# Reading the interface between a minibinder and a Salmonella LysR regulator

Our starting design is a 79-residue minibinder that lays a helix and a pair of strands against a LysR family transcriptional regulator from Salmonella enterica. Every structure and outcome here is computed; nothing is measured in an assay.

Target: MLWFQWPPLNNRSIVCTHFNRLECILVCSENHPRLGDTATIDEILQESFTQLVSRATGMKEYHSLIDDVLGERIIGLRSKSVMTIANSISSTELIGFLPQTFVDYYSSSIKLKKVATPFTIAPIQFYLMYNRASLNNSGFAELIEHITKKR

Starting binder: MSKPEQIRVLVLRLVDLVSRQLFEPSDETRRQIRETMAEIRALAREMGFRISLVTPEHDDESIGDFRPPGGLLIDPDLN

This is the structural model for those sequences.
């Protein structure tokens, strides 16, 4: 049994190990009038933000991670669509956090500037989970060993 | 490339697709997730075990239309 889960299950029969993570980065338009390639917390907090609206459980944790670092912010756009958010950031003075994989994937069509920050947003964690008894199968044990070996 | 490495590559692809579905749900991404799972299952079967995707039990918000804390369940059969 292999699982991906935001919060780890607390079950002694289930092995839970860190597997991968989703990084989010701060972005603004390439021509943003105030922010360069780096910014201080004060500079960031003076700007108006986008916010991704979702009912997914993982998105509540994502918003909580940002709130833990920055606290209250001016929200200038809320949207359920990451694409709407990205296009709005690229064409306005709004700033926001987007998944690094999204920014990289669309970089040829949506021009965004990555803004280095003096803080780190904790990444969204993905866990590999399996039943401990499944390691009695040698094929499965080989697979787990291979997947969990460092890259 | 060995079967364990092929499965590892597909699992990483699955994580990417699941993350994309979280932020930008679409029918195309859902289809790609299903196809990637089928490839993983086929390779695991060749290694002598079965893989099932298991989602965690939902809470009050329930698991949404697409939920990234799903799991890959591997239920190995002894040969």
């Amino acid at each position: 049994m292999l699982w991906f889960q935001w919060p780890p299950l607390n079950n002694r029969s289930i092995v839970c190990t860190h597997f991968n993570r989703l990084e989010c980065i701060l972005v603004c338009s390439e021509n943003h009038p105030r922010l360069g390639d780096t910014a201080t917390i004060d500079e960031i907090l003076q700007e108006s933000f986008t916010q991704l609206v979702s009912r997914a459980t993982g998105m509540k944790e994502y918003h909580s991670l940002i709130d833990d670092v920055l606290g209250e912010r001016i929200i200038g756009l809320r949207s359920k669509s990451v694409m709407t958010i990205a296009n709005s950031i690229s064409s306005t003075e709004l700033i926001g956090f987007l998944p690094q994989t999204f920014v990289d994937y669309y970089s040829s069509s949506i021009k965004l500037k990555k803004v280095a920050t003096p803080f780190t947003i904790a990444p969204i964690q993905f866990y590999l989970m399996y039943n401990r008894a499944s390691l009695n199968n040698s094929g499965f044990a080989e697979l787990i060993e291979h997947i969990t070996k460092k890259r | 490339m060995s079967k364990p490495e092929q499965i590892r590559v597909l699992v990483l692809r699955l994580v990417d697709l699941v993350s994309r579905q979280l932020f930008e749900p679409s029918d195309e991404t859902r289809r790609q997730i299903r196809e990637t799972m089928a490839e993983i299952r086929a390779l695991a079967r060749e290694m002598g075990f079965r893989i099932s995707l298991v989602t965690p039990e939902h809470d009050d918000e329930s698991i949404g239309d697409f939920r990234p804390p799903g799991g890959l369940l591997i239920d190995p059969d002894l040969n």

The binder's first helix runs from target H146 and L143, past F19, to a hydrophobic pocket where binder F23 meets target L22, L52, M59, V82 and P99. On the first strand, binder F49 rests against target G139, F140 and L143. The second strand forms backbone hydrogen bonds with the target's N-terminal residues, M1 to F4.

Each step mutates the running best, and its mutations carry forward only if predicted binding improves. Mutated positions always belong to the binder.

## The loops and second strand

Step 1. What is the expected affinity change for P56D with L72I?

Result: None to speak of. In the loop, D56 grazes target A56 and T57, where proline had no steady contact. On the strand, I72 loses leucine's contacts with target L2, W3 and F4, and the pose shifts. The starting design stays.

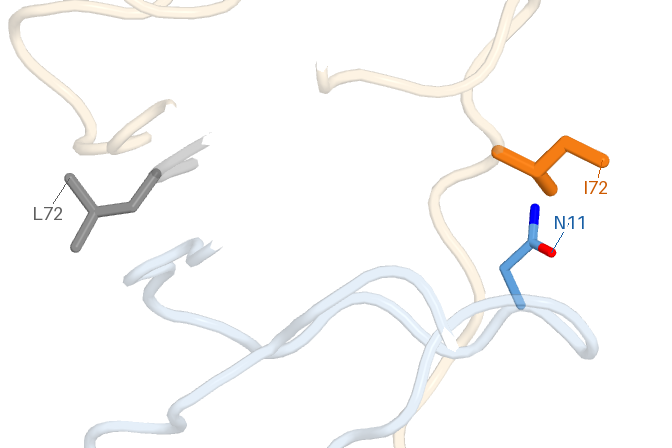
L72I near target N11, with the old binder overlaid on the new pose; in close-ups, old side chains are gray, new ones orange and target residues blue. Dashes in these pictures mark polar contacts in a single prediction; the text follows the consensus of the predictions, so the two can differ.

Step 2. L78S: keep or toss, binding-wise?

Result: Predicted binding is about the same, so we leave it behind. Neither leucine nor serine holds a steady contact from this tail position. Elsewhere, binder E5 trades its hydrogen bond to target H146 for a salt bridge with R151.

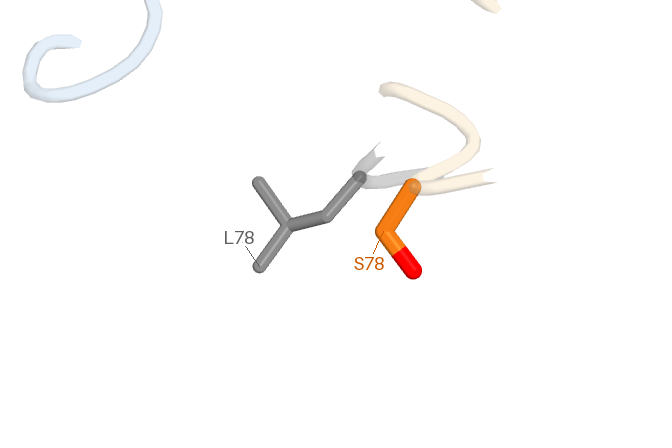
L78S in overlay, with no target residue close enough to draw.

## Around the target's C-terminal helix

Step 3. How do D16A, F49R and P69S alter the way the binder recognises the target?

Result: Predicted recognition worsens, and the binder has no reliable placement. Previously, D16 skimmed target T101, P69 lay against W6, and F49 covered the patch around F140. Putting charged arginine on that greasy patch is a plausible cause, though it is not isolated.

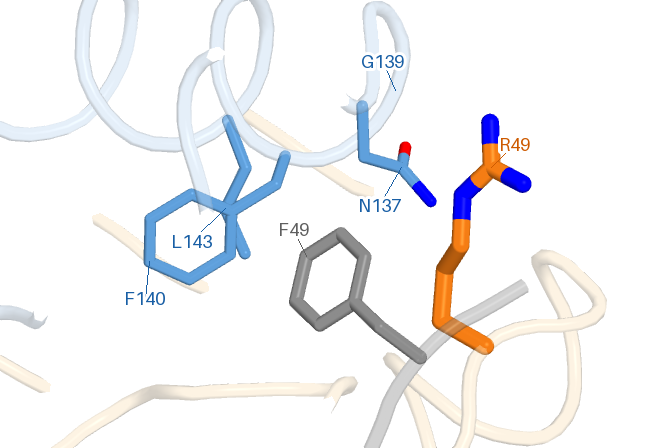
F49R beside target N137, G139, F140 and L143.

Step 4. Is F49K with I74K better, worse or a tie?

Result: Worse in the prediction, again without a dependable pose. Both original side chains touched target F140, and I74 also met L2. Lysines would bring charge to a hydrophobic surface, which may explain the loss.

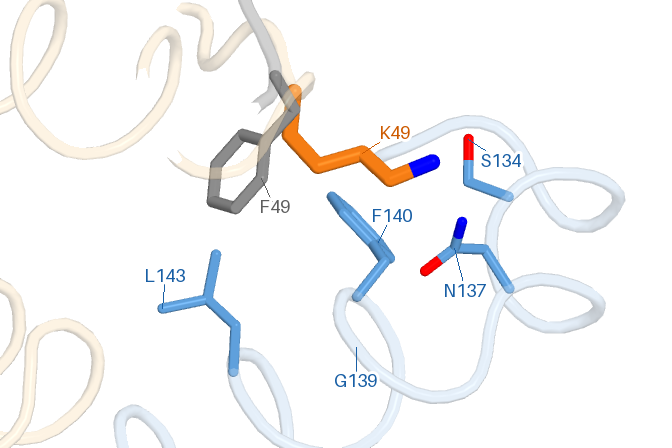
F49K beside target S134, N137, G139, F140 and L143.

Step 5. How does E5L with G48L compare with the running best in affinity?

Result: It is predicted to fall short, and its placement is uncertain. Leucine cannot make the hydrogen bond from E5 to target H146, but step 2 lost that bond harmlessly. G48 only brushed target N137, so the contacts explain little; the loop may need glycine's flexibility.

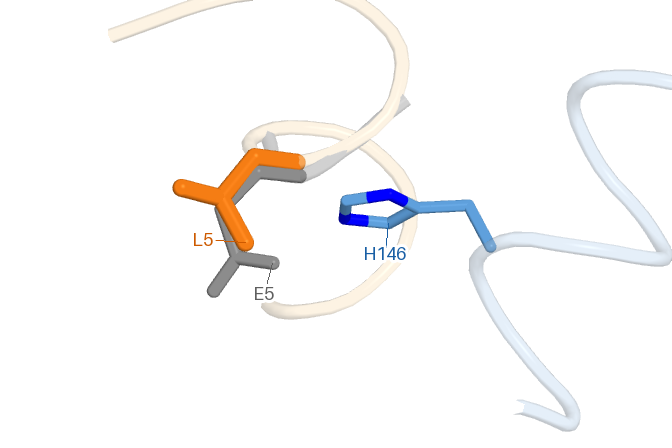
E5L near target H146, with the variant laid onto the earlier pose.

## The strands and the pocket

Step 6. Is E24D with V54I and L72M an improvement over the running best?

Result: Yes, a predicted improvement, and all three carry forward. D24 gives up glutamate's hydrogen bonds to the backbone of target V82 and M83 but still touches V82. I54 meets target M1 and bonds to the L2 backbone, where valine had no steady contact. M72 trades backbone bonds with target L2 and W3 for M1 and M129, and reaches L128. Better-seated strands may be the reason, but no mutation can be credited alone.

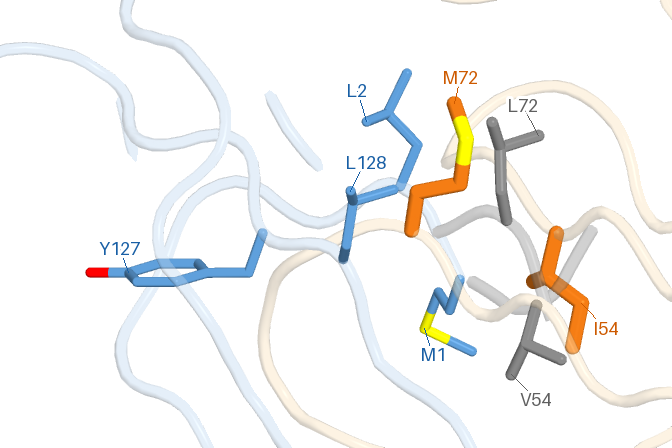
L72M and V54I in overlay, with target M1, L2, Y127 and L128.

Step 7. What affinity change should we expect from F23I, I54W and L73D?

Result: A predicted decrease, with no trustworthy pose. F23 filled the pocket around target L52 and M59, I54 touched M1, and L73 lay against M1 and M129. A smaller pocket residue, a bulky tryptophan and a new charge could each disturb the fit.

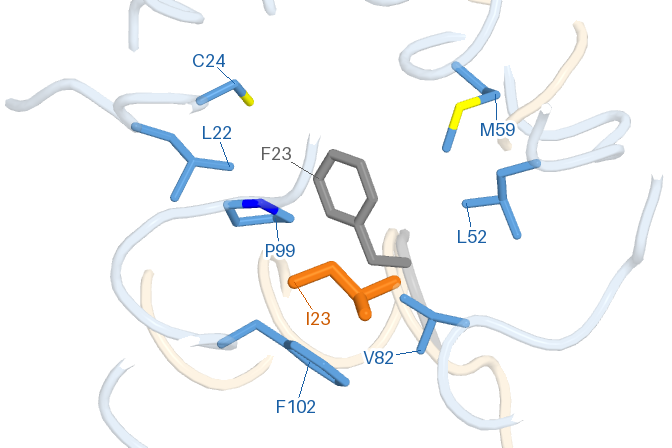
F23I laid onto the earlier pose, among target L22, C24, L52, M59, V82 and P99.

Step 8. Keep or toss P76E?

Result: Modelled binding is essentially unaffected, so it is not adopted. Proline sat against target S134 and F140, while glutamate just brushes N131. The pose shifts, and binder G71 and M72 lose backbone bonds to the target's N-terminus, apparently at little net cost.

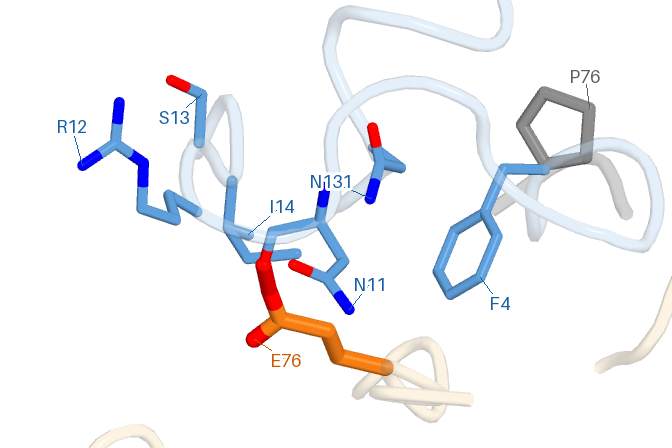
P76E in overlay, with target F4, N11, R12, S13, I14 and N131.

Step 9. What do F23I and L73F do to recognition?

Result: It is predicted to worsen, with no convincing placement. F23I recurs from step 7, suggesting that isoleucine cannot fill the pocket as the aromatic ring does. Yet both steps also replace L73, which touched target M1 and M129, so the blame stays unresolved.

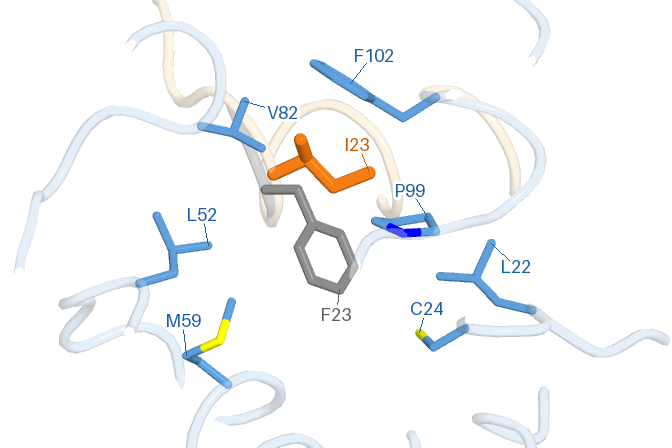
F23I laid onto the earlier pose, in the pocket of target L22, L52, M59, P99 and F102.

Step 10. How should we tag D75V with P76E: better, worse or tie?

Result: Far better in the prediction, and both join the running best. D75 hardly reached target N131 and S134. In a shifted pose, V75 bonds to the backbone of target M129 and nestles against F140 and I144, while E76 keeps only a trace of proline's contact with F140. Binder V18 also gains target F126.

Since P76E alone tied, valine probably drives the gain, perhaps helped by its neighbour. It is hydrophobic and favors strands, both of which suit this site better than aspartate's charge.

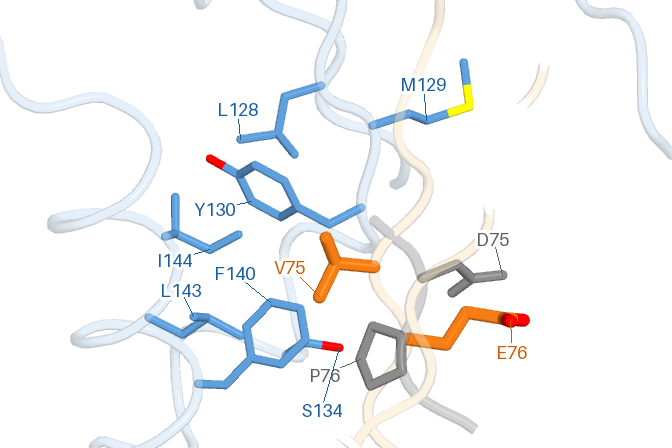
D75V and P76E beside target L128, M129, Y130, S134, F140, L143 and I144.

## The long loop and the first helix

Step 11. How does the variant with F66P, P68L and P69V measure up to the running best?

Result: It matches closely in predicted affinity and is set aside. P66 bonds to the backbone at target T57 and G58, where phenylalanine skimmed W3 and W6. L68 retains target W6 and Y127, and V69 moves from E61 and Y127 to G58, M59 and I124. Losses elsewhere, including binder G70's backbone bond to target Q125, may cancel any gain.

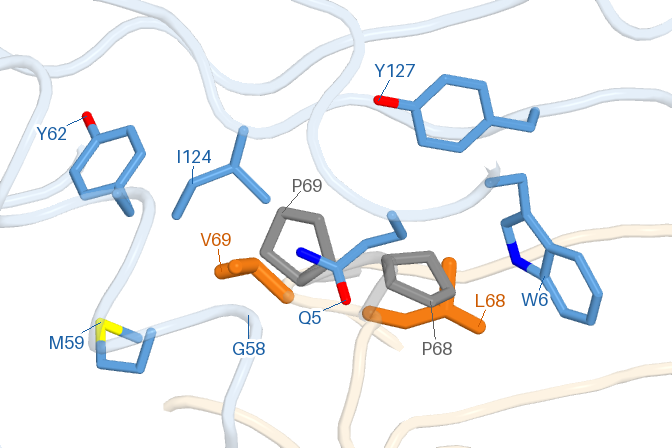
P69V and P68L in overlay, with target W6, G58, M59, I124 and Y127.

Step 12. Does P56R with N79A improve on the running best?

Result: No, predicted binding is on par, and neither is kept. Unlike proline, R56 touches target T57 and forms a salt bridge with E61, while A79 loses a faint contact with N137. Exposed salt bridges often add little because water competes for both charges.

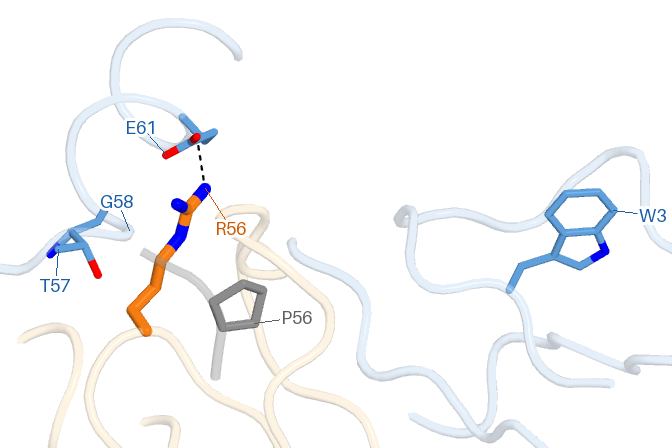
P56R near target W3, T57, G58 and E61.

Step 13. What is the expected affinity change for S19H with L22N?

Result: Hardly any, so the running best stands. H19 keeps serine's contact with target L22 and adds a hydrogen bond to N20. Binder L22 lay against target G58, M59 and I124, whereas the polar N22 only grazes M59. Gain and loss may offset each other.

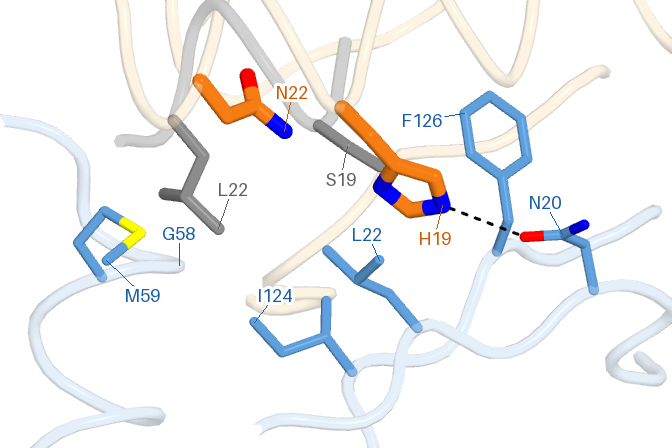
S19H and L22N with target N20, L22, G58, M59, I124 and F126.

Step 14. P4A, E57K and D60N: keep or toss?

Result: Predicted binding hardly moves, so we pass. A4 touches target E142, L143 and H146 just as proline did. K57 gains backbone hydrogen bonds to target T57, and position 60 still has no steady partner.

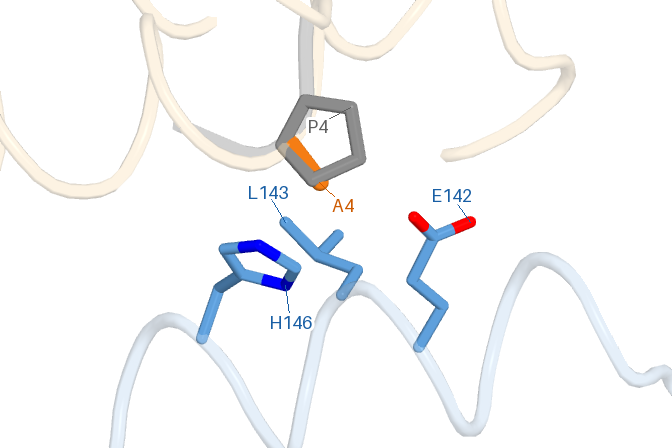
P4A against target E142, L143 and H146.

Step 15. How does P56D on its own alter recognition?

Result: Predicted recognition improves, and D56 carries forward. Where proline made no steady contact, aspartate settles against target A56 and T57 and hydrogen-bonds to the T57 backbone and side chain. Its short carboxylate seems well placed for these polar groups. The tie in step 1 came with L72I and an earlier pose, so context probably matters.

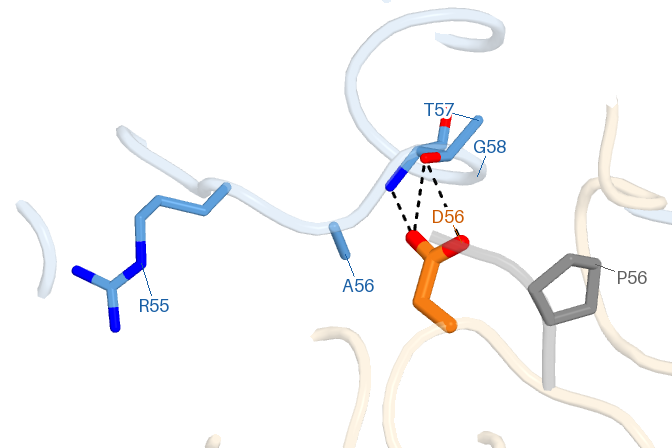
P56D in overlay, with target R55, A56, T57 and G58.

## Along the strand edge and the helix face

Step 16. Better, worse or tie for I63V with L73Y?

Result: Far worse, by prediction. V63 loses only a glancing contact with target W3. L73 had touched target F19 and bonded to the backbone of Y127 and M129; Y73 merely leans on Y127, and the pose shifts. The larger ring probably disrupts the strand pairing.

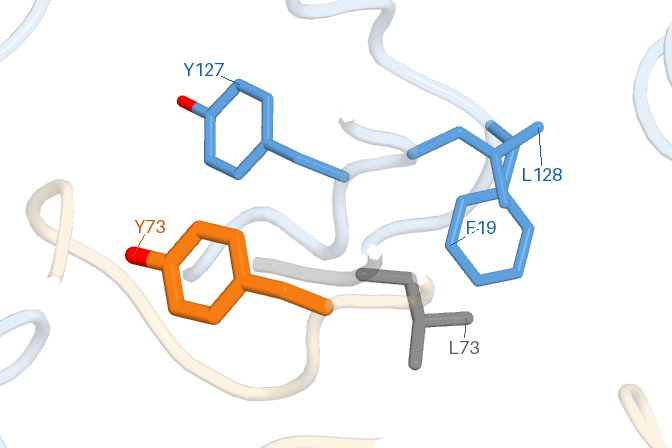
L73Y with target F19, Y127 and L128.

Step 17. Where does the variant with P4M, F66V and L73Y stand against the running best?

Result: It falls far short in predicted affinity. M4 keeps proline's partners, and V66 loosens the contact with target W6. Y73 touches target M129 but again loses the backbone bonds as the pose shifts. Two large losses sharing L73Y make it the leading suspect, though it is never tried alone.

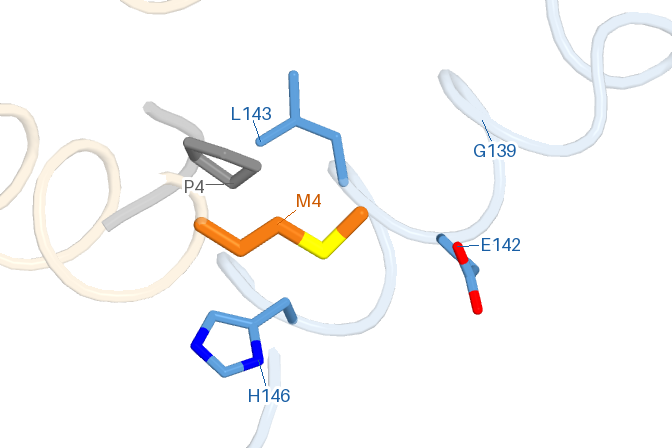
P4M beside target G139, E142, L143 and H146.

Step 18. Is E5Y with I7W and E76L an improvement?

Result: No, it is a large predicted step backward. Y5 loses glutamate's salt bridge with target K149 and scarcely meets H146. W7 adds target I147 to isoleucine's L143 contact. L76 goes from a faint touch on target F140 to contact with L128 and F140, and takes a backbone bond to M129. The pose shifts, so the added bulk may displace a better arrangement.

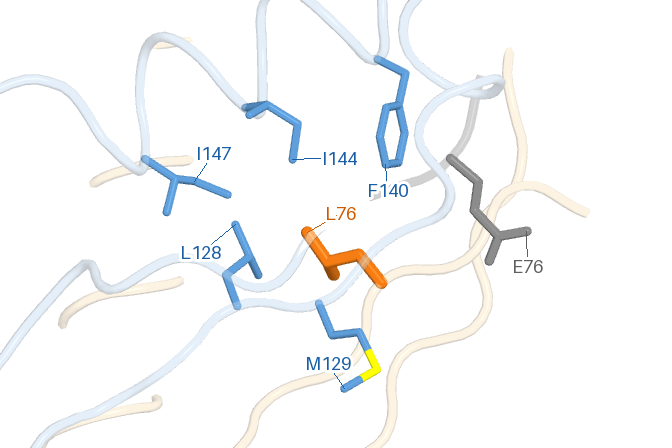
E76L in overlay, with target L128, M129, F140, I144 and I147.

Step 19. What affinity change is expected for V15E with D56Q?

Result: A predicted decrease, so both are dropped. E15 gains a hydrogen bond to target N20 but loses valine's contact with F19 and puts charge beside F126. The longer Q56 trades the hydrogen bonds with target T57 for one to the G58 backbone. Either could account for the loss.

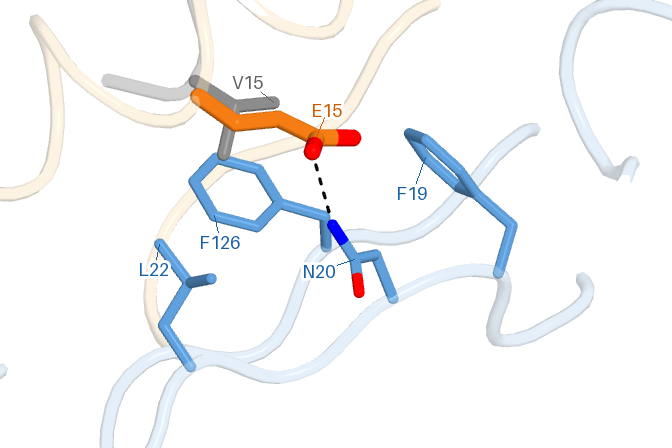
V15E among target F19, N20, L22 and F126.

## What this target wants

The overall best comes from step 15 and carries E24D, V54I, P56D, L72M, D75V and P76E. Its predicted binding is far better than the start's, with a confidently modelled interface.

Final binder: MSKPEQIRVLVLRLVDLVSRQLFDPSDETRRQIRETMAEIRALAREMGFRISLITDEHDDESIGDFRPPGGMLIVEDLN

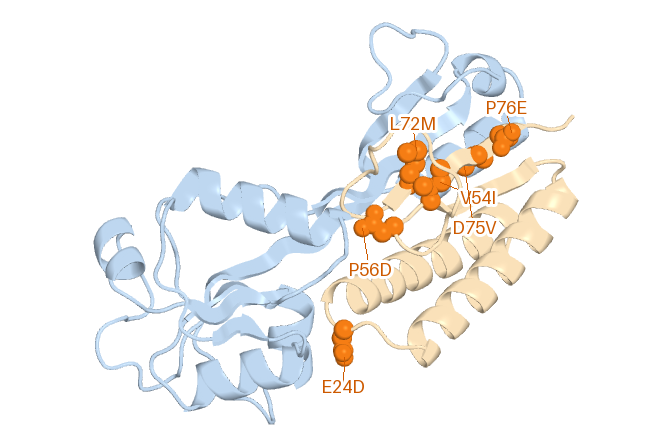
The final complex, target pale blue and binder pale orange, with side chains that differ from the start as orange spheres.

The predictions favor a binder strand, G70 to V75, paired with the backbone of target Q125, Y127 and M129. Along it, they favor methionine at 72, leucine at 73 beside target F19, and valine at 75 against target F140 and I144. Binder D56 adds a short polar side chain that hydrogen-bonds to target T57.

The other likely anchors are hydrophobic: binder F23 in the pocket around target L52 and M59, F49 over target F140 and L143, and V15 against target F19 and F126. Binder E5 supplies a salt bridge to target K149, while the tail and parts of the long loop look tolerant.

The predictions discourage charge at binder positions 15, 49 and 73, aromatic rings at 73, shrinking F23, and extra bulk at 5 and 7, although each warning comes from combined mutations. Added contacts alone often change little, and preserving the strand pairing appears to matter more.